The target is a TIGR03667 family PPOX class F420-dependent oxidoreductase.

Target sequence: MFTIDANTDFGARVLRRLRDEQVLWLTVVDRKNAPRSMPVWFLWDGETILIYSQPNQLKIRSIEANPNVDLHFNSDPGGGDVVVLLGQARVAPDAPPAVDNAPFVEKYHEPIAGLGMTPQSFSDSYSTPILVTPTRLWGF

Starting nanobody binder, numbered sequentially along the chain: QVQLVETGGGLVQPGGSLRLSCTASGFSIDLLDMTWYRQAPGKQRELVAVIDDEGEYINYTDSVRGRFTISRDNTKNMVYLQMNSLKPEDTAVYYCNVDFPGSWGQGTQVTVSS

Predicted complex (target, then binder):
């Protein structure tokens, strides 16, 4: 069973970053076996990472064919403070729409407004939930 | 500044045609899926068409399939939507978009009426 050890300095830092930071890089493997990376908003619930995507995008098509993904934060400018999560992704139609996910709306209401959107209009466009189950953690 | 600007909307009679253009500036569309959406008054914004970076994957919502054609010109940083056999239910503001960082423009109005 995968866990992040809150009793270590590194594990505690990873949990703070998952709670507080707003952007991860998602890397998927496309149909030509090439890595493709894009920034994503995400919500950590203690076990999984939830991402809302527009439908029919490269990340969706890639995950449906190959669920292996990488999620990572930016390092510091010198290449320190590294957090990399490997995991399995799936499209999760059972997840609530973004507008009905109160923790997600609380975390992202200001960035959503910065796009000129409301939580409802964001939810209407970003209607494909992706659920990532982490399996490995690496960093320092 | 990242920008997407839609043009080519207008008033057209049922059965008519329009070609919408989307010009991207401040970034390259070369490696990105590009998407057209539309929003009719009082309705949710709906996906119309998507095209991948090389034009090899293309998908349409059912109500426009066979009537609309999405295309792209990466050298001009542009995406197009050719709309044929237009119906009153196609009346909407049309937007092009890229998934993240989520740049939405003003859109272009398409009105289909006699």

All structures and effects on binding described here are computed, not measured.

The first candidate changes binder Val50 to Ala and Tyr57 to Ile, both in CDR2. Val50 rests against target Asn56, and Tyr57 against target Arg61. True or false: this candidate would outperform its parent, the starting design.

Prediction: False, it would underperform. Ile57 still meets target Arg61, but Ala50 only grazes target Asn56, which binder Asn59 now contacts. Binder Asp99 loses its backbone hydrogen bond to target Tyr126. The smaller side chains may cover this surface less well, though neither can be blamed alone. The parent stays.

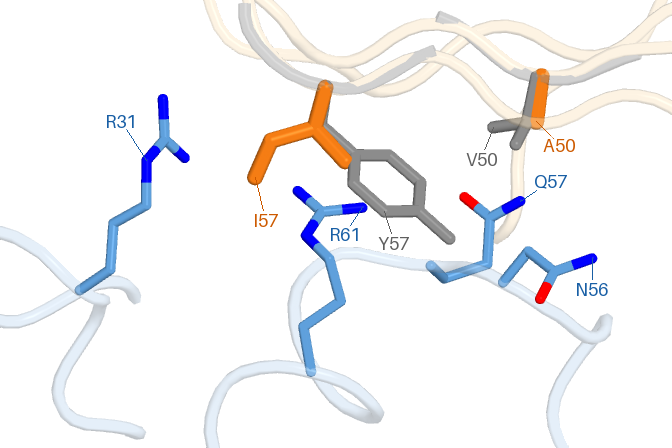
Binder Val50 to Ala and Tyr57 to Ile, with old side chains gray, new ones orange, and target Arg31, Asn56, Gln57 and Arg61 blue. The close-ups each come from a single predicted structure, whose polar contacts are dashed; the description keeps to bonds found in a majority of the models.

In CDR1, binder Asp33 touches target Gln57 and Leu58, hydrogen bonds to the Leu58 backbone and forms a salt bridge with target Arg61. Evaluate Asp33 to Pro: better binder, worse binder, or equivalent?

Prediction: Worse binder, so Asp33 stays. Pro33 only brushes target Arg36, Gln57 and Leu58. Binder Asp99 loses hydrogen bonds to target Gln54 and Tyr126, and binder Pro101 replaces Phe100 against target Trp41. Proline's lack of a polar side chain probably leaves this patch unanchored.

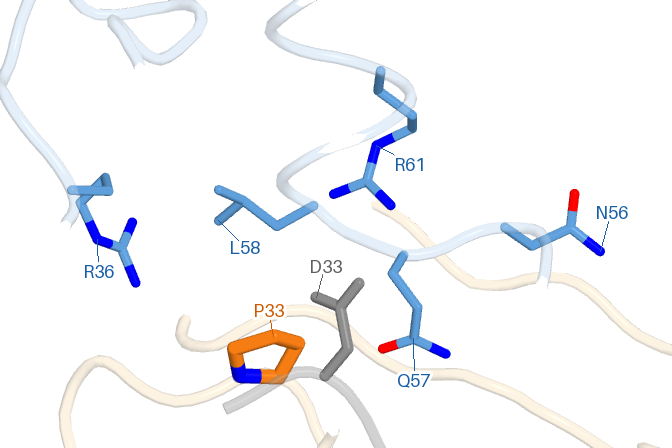
Binder Asp33 to Pro, near target Arg36, Gln57, Leu58 and Arg61.

Binder Phe100, in CDR3, lies against target Pro39 and Trp41. Suppose Phe100 to Thr were present. Would the nanobody become a poorer binder?

Prediction: No, about as good as before, and the parent stays. Thr100 contacts target Met38 and Pro39, while binder Asp99 loses its hydrogen bond to the target Gln54 backbone. An aromatic ring appears dispensable here.

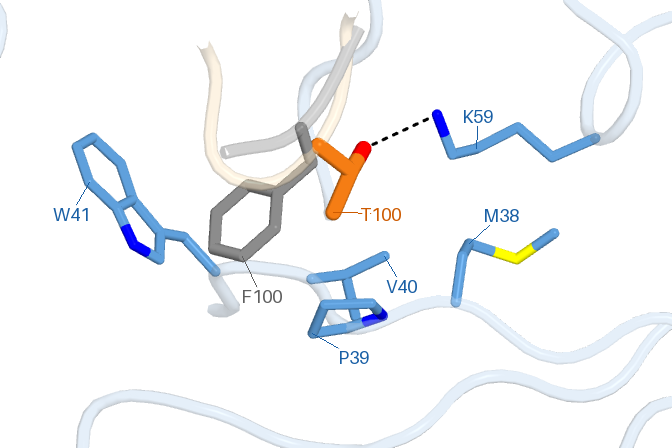
Binder Phe100 to Thr, near target Met38, Pro39 and Trp41.

Binder Thr35, in CDR1, hydrogen bonds to target Gln57. Briefly: what does Thr35 to Phe do to binding?

Prediction: Impairs it greatly, and Thr35 stays. No reliable bound arrangement emerges, so new contacts cannot be read. Phenylalanine lacks the hydroxyl and probably crowds a site suited to a small polar residue.

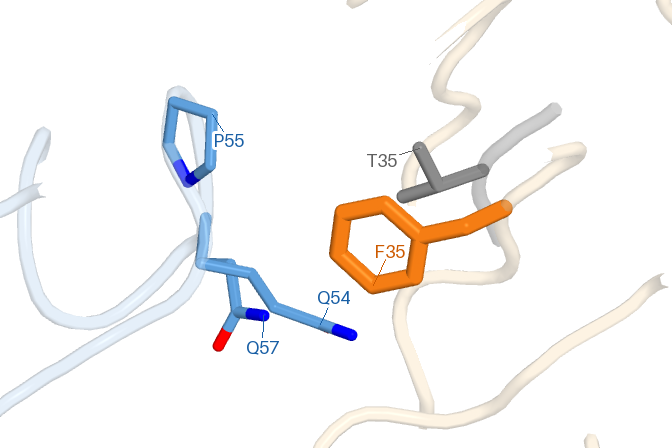
Binder Thr35 to Phe, with target Gln54, Pro55 and Gln57.

Binder Leu31, in CDR1, hydrogen bonds through its backbone to target Arg36. True or false: Leu31 to Asp would outperform the parent.

Prediction: False, it would underperform badly and is dropped. The complex cannot be modelled with confidence. An acid near arginine might look attractive, and aspartate could make the same backbone bond, so the contacts do not explain this loss.

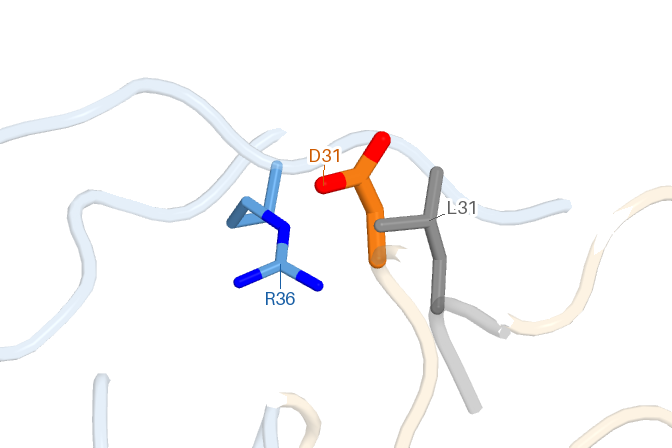
Binder Leu31 to Asp, with target Arg36.

In CDR3, binder Asp99 nestles against target Gln54 and Gln57 and pairs with the charge of target Lys59. It also hydrogen bonds to the target Gln54 backbone and, through its own backbone, to target Tyr126. Evaluate Asp99 to Leu: better, worse, or equivalent?

Prediction: A far worse binder, with no dependable placement on the target. Leucine has a similar shape but no charge or side-chain hydrogen bonding, which this polar site likely needs. Asp99 stays.

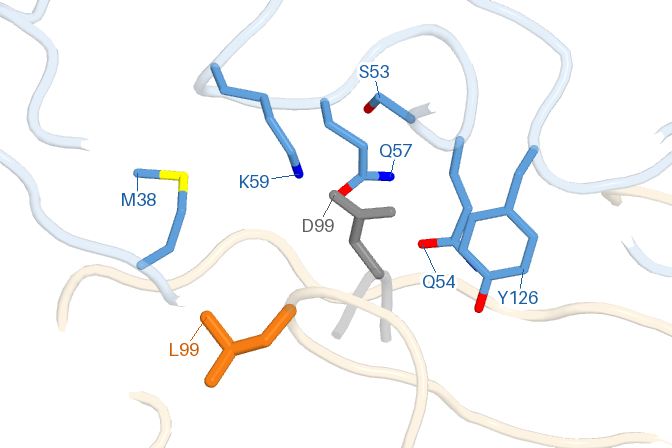
Binder Asp99 to Leu, with target Gln54, Gln57, Lys59 and Tyr126.

Binder Leu31 makes its backbone bond to target Arg36, while binder Asp52, in CDR2, forms a salt bridge with target Arg31. Suppose Leu31 to Pro and Asp52 to Thr were present. Would the nanobody become a poorer binder?

Prediction: Yes, a much poorer one, and both are dropped. Its position on the target becomes uncertain. Proline may distort CDR1, and threonine cannot keep the salt bridge, but their effects cannot be separated.

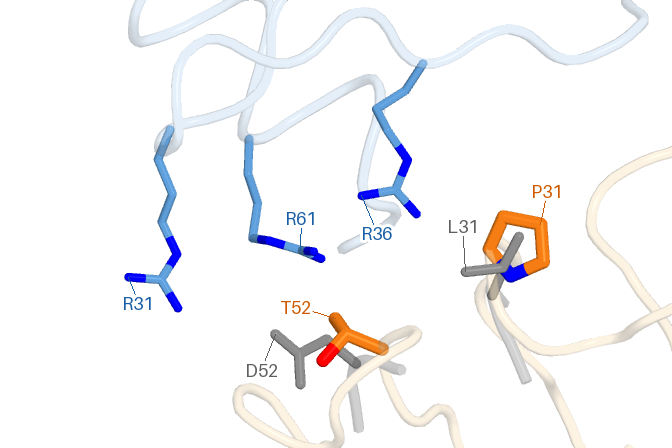
Binder Leu31 to Pro and Asp52 to Thr, with target Arg31, Arg36 and Arg61.

Binder Gly102, in CDR3, makes only glancing contact with target Leu115 and Tyr126. Briefly: how does Gly102 to Phe affect binding?

Prediction: Improves it, and Phe102 joins the parent. The ring itself only skims target Leu115. Binder Val98 gains a backbone hydrogen bond to target Gln54, binder Pro101 takes over from Phe100 at target Trp41, and binder Asp99 loses its backbone bond to target Tyr126. Replacing flexible glycine may settle the loop into a more suitable shape.

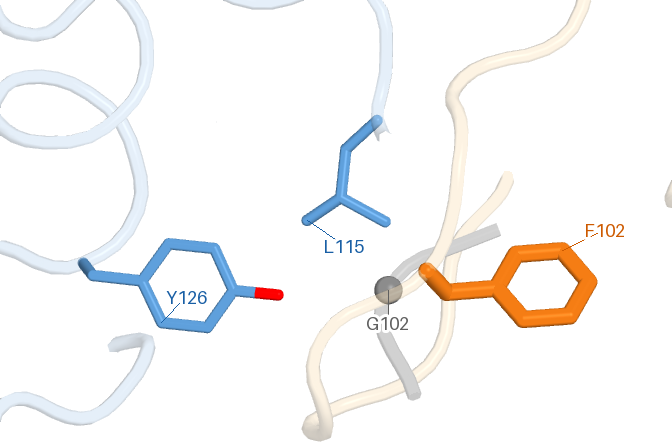
Binder Gly102 to Phe, near target Leu115 and Tyr126.

Binder Asn59, in CDR2, scarcely reaches target Asn56. True or false: Asn59 to His would outperform the parent.

Prediction: True, it would, and His59 is carried forward. Histidine lies against target Asn56, and its flat ring probably offers that residue more surface than the smaller amide does.

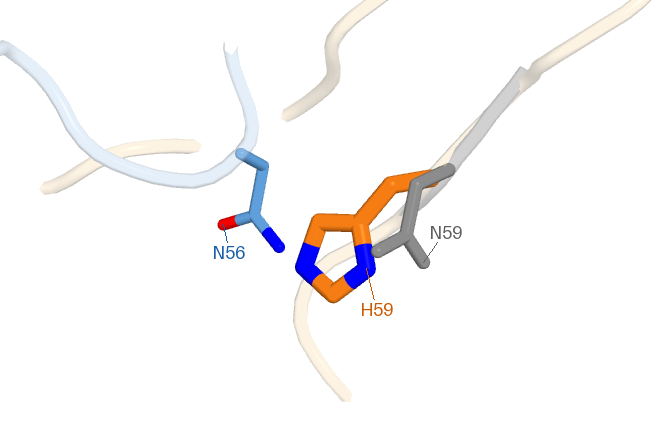
Binder Asn59 to His, beside target Asn56.

In this parent's CDR3, Asp99 engages target Ser53, Gln54, Gln57 and Lys59, and the binder Phe100 backbone hydrogen bonds to target Tyr126. Evaluate Asp99 to Pro with Phe100 to Pro: better, worse, or equivalent?

Prediction: A far worse binder, with no trustworthy model of the complex, so the parent stays. Consecutive prolines remove a charge and backbone hydrogen bond donors while constraining the loop. Any of these could contribute.

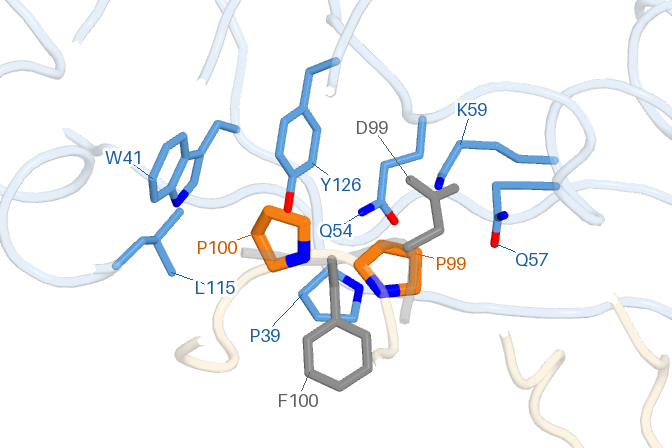
Binder Asp99 to Pro and Phe100 to Pro, with target Trp41, Gln54, Lys59 and Tyr126.

Binder Thr35 hydrogen bonds to target Gln57, and binder Ser103, in CDR3, lightly touches target Gly114 and Leu115. Suppose Thr35 to Leu and Ser103 to Ile were present. Would the nanobody become a poorer binder?

Prediction: Yes, a poorer one, and neither is kept. Leu35 presses against target Gln54 and Gln57 without the hydrogen bond, and Ile103 finds no lasting contact. CDR3 contacts shift: Val98 and Phe100 lose their backbone bonds to target Gln54 and Tyr126, while binder Asp99 gains bonds to both. A preference for a small polar residue at position 35 would fit, although Ile103 may share the blame.

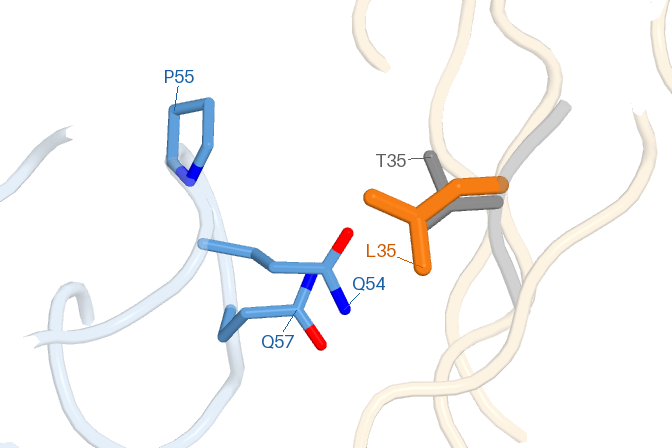
Binder Thr35 to Leu, near target Gln54, Pro55 and Gln57.

Binder His59 rests on target Asn56. Briefly: what does His59 to Asp do to binding?

Prediction: Impairs it, so His59 stays. Asp59 hydrogen bonds to target Asn56, and binder Phe100 gains contact with target Pro39. A new hydrogen bond need not be a net gain: it may fail to repay the lost ring contact or the cost of stripping water from a charge.

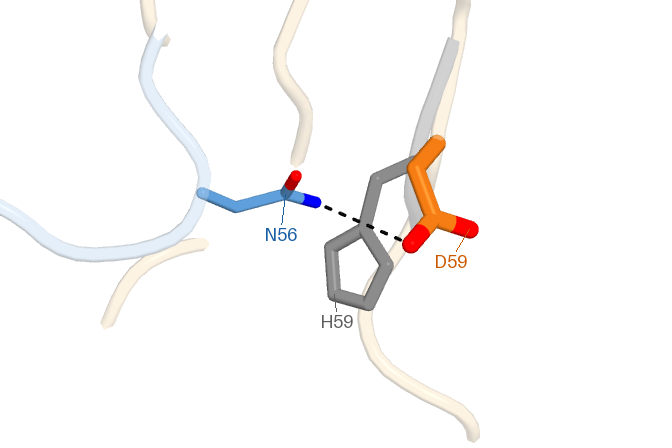
Binder His59 to Asp, beside target Asn56.

Binder Asp33 contacts target Gln57 and Leu58 and pairs with target Arg61, while binder Gly55, in CDR2, has no consistent target contact. True or false: Asp33 to Tyr with Gly55 to Glu would outperform the parent.

Prediction: True, it would, and both are carried forward. Tyr33 gives up the salt bridge and the bond to the target Leu58 backbone, but spreads across target Asn56, Gln57, Leu58 and Arg61 and hydrogen bonds to that arginine. Glu55 finds no regular partner. The broad ring contact is the likelier cause, though this candidate alone cannot establish that.

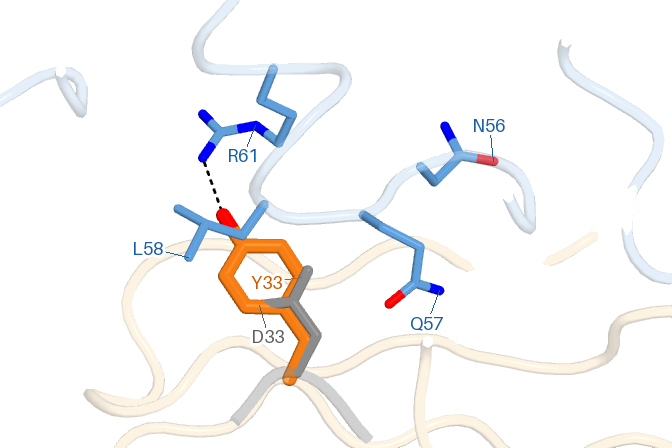
Binder Asp33 to Tyr, near target Asn56, Gln57, Leu58 and Arg61.

Binder Ser103 sits just within reach of target Gly114 and Leu115. Evaluate Ser103 to Pro: better, worse, or equivalent?

Prediction: Equivalent, and Ser103 stays. Pro103 makes fuller contact with target Leu115, but this seems to add little at the interface's edge.

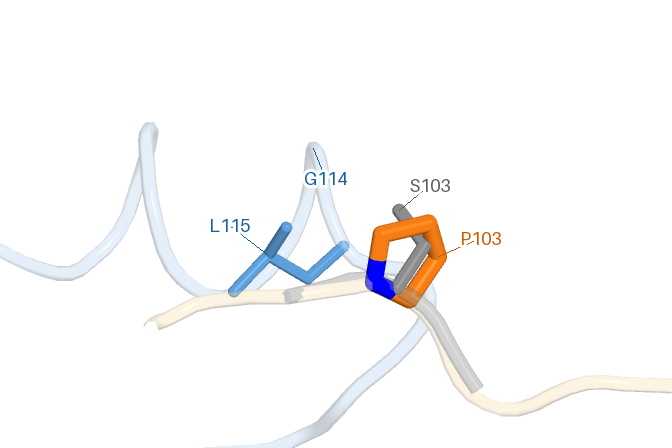
Binder Ser103 to Pro, near target Gly114 and Leu115.

Binder Tyr33 covers target Asn56, Gln57, Leu58 and Arg61, and binder His59 also meets target Asn56. Suppose Tyr33 to Asp and His59 to Asn were present. Would the nanobody become a poorer binder?

Prediction: Yes, a much poorer one, so the parent stays. Asp33 recovers its bond to the target Leu58 backbone and its salt bridge with target Arg61. However, binder Asn59 hardly touches target Asn56, and binder Tyr57 loses the hydrogen bond it makes there in the parent. Uncovering target Asn56 plausibly drives the loss, which binder Glu55 does not prevent.

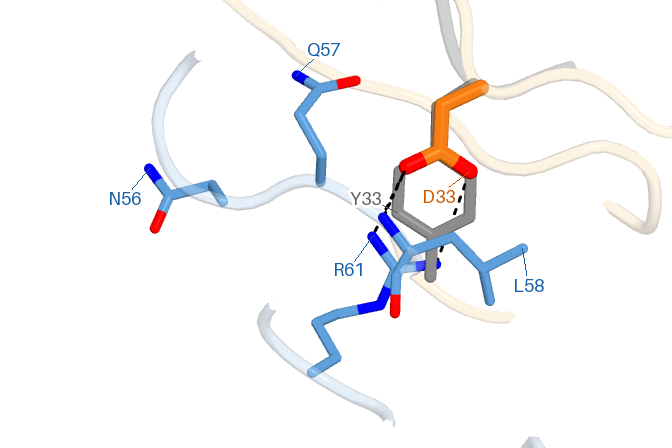
Binder Tyr33 to Asp, near target Asn56, Gln57, Leu58 and Arg61.

The parent's His59 ring lies against target Asn56. Briefly: how does His59 to Asn alone affect binding?

Prediction: Impairs it, and His59 stays. Asn59 again only grazes target Asn56, supporting the value of the ring. The loss is smaller than when Tyr33 to Asp accompanies it, which suggests that binder Tyr33 makes its own contribution.

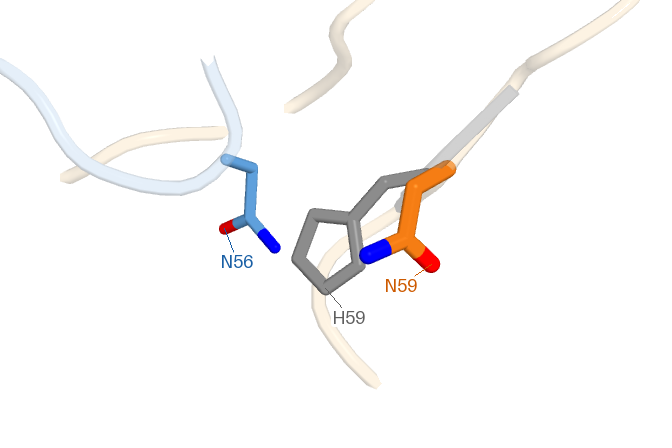
Binder His59 to Asn, beside target Asn56.

Binder Tyr57, in CDR2, hydrogen bonds to target Asn56 and leans on target Arg61. True or false: Tyr57 to Asn would outperform the parent.

Prediction: False, it would underperform by a wide margin, and Tyr57 stays. Asn57 loses the bond and makes only faint contact with target Arg61. Binder Tyr33 also loses its bond to that arginine, although binder Pro101 gains contact with target Leu115. The Tyr57 ring may help hold the arginine in position for Tyr33.

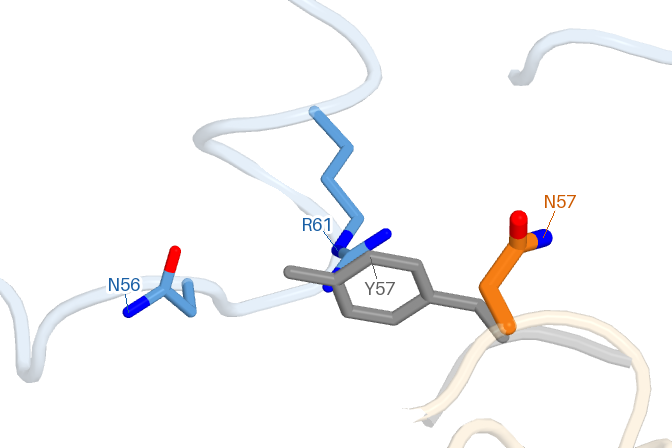
Binder Tyr57 to Asn, near target Asn56 and Arg61.

The best design overall carries Asp33 to Tyr, Gly55 to Glu, Asn59 to His and Gly102 to Phe. It is predicted to bind far better than the start, with a confidently modelled interface.

Final sequence: QVQLVETGGGLVQPGGSLRLSCTASGFSIDLLYMTWYRQAPGKQRELVAVIDDEEEYIHYTDSVRGRFTISRDNTKNMVYLQMNSLKPEDTAVYYCNVDFPFSWGQGTQVTVSS

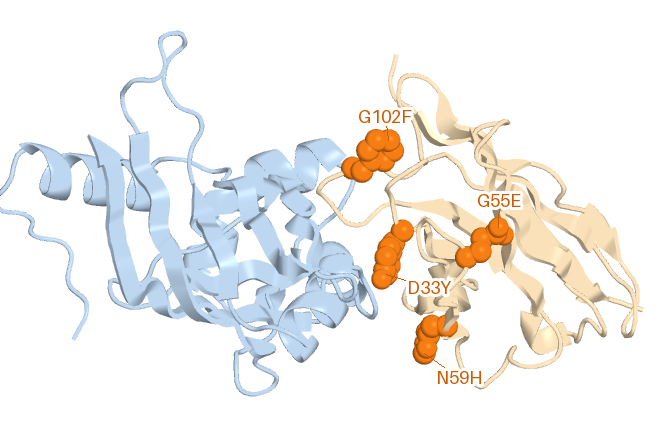
The final complex, with the target pale blue, the binder pale orange and side chains that differ from the start as orange spheres.

The predictions favor a binder that covers the target stretch from Ser53 to Arg61. Around target Asn56 and Arg61, they favor rings bearing polar groups: tyrosine at binder positions 33 and 57, and histidine at 59. They also favor small, polar Thr35 facing target Gln57, and acidic Asp99 bonding to target Ser53, Gln54 and Lys59. Binder Phe102 is preferred to glycine, perhaps for loop shape, while Thr100 and Pro103 are tolerated without gain. Binder Glu55 has no demonstrated role.

Other modelled contacts remain untested. Binder Asp53 pairs with target Arg36, and binder Glu54 and Glu56 with target Lys32. Binder framework residues Tyr37, Gln44, Leu47 and Trp104 meet target Gln54, Asp124, Pro55 and Met117, respectively.

On the binder, the predictions argue against bulky nonpolar residues at 35, losing the acid at 99, shrinking the rings at 57 or 59, aspartate at 31 and proline at 33. Prolines at 31, 99 and 100 also look risky, though they appear only in paired substitutions.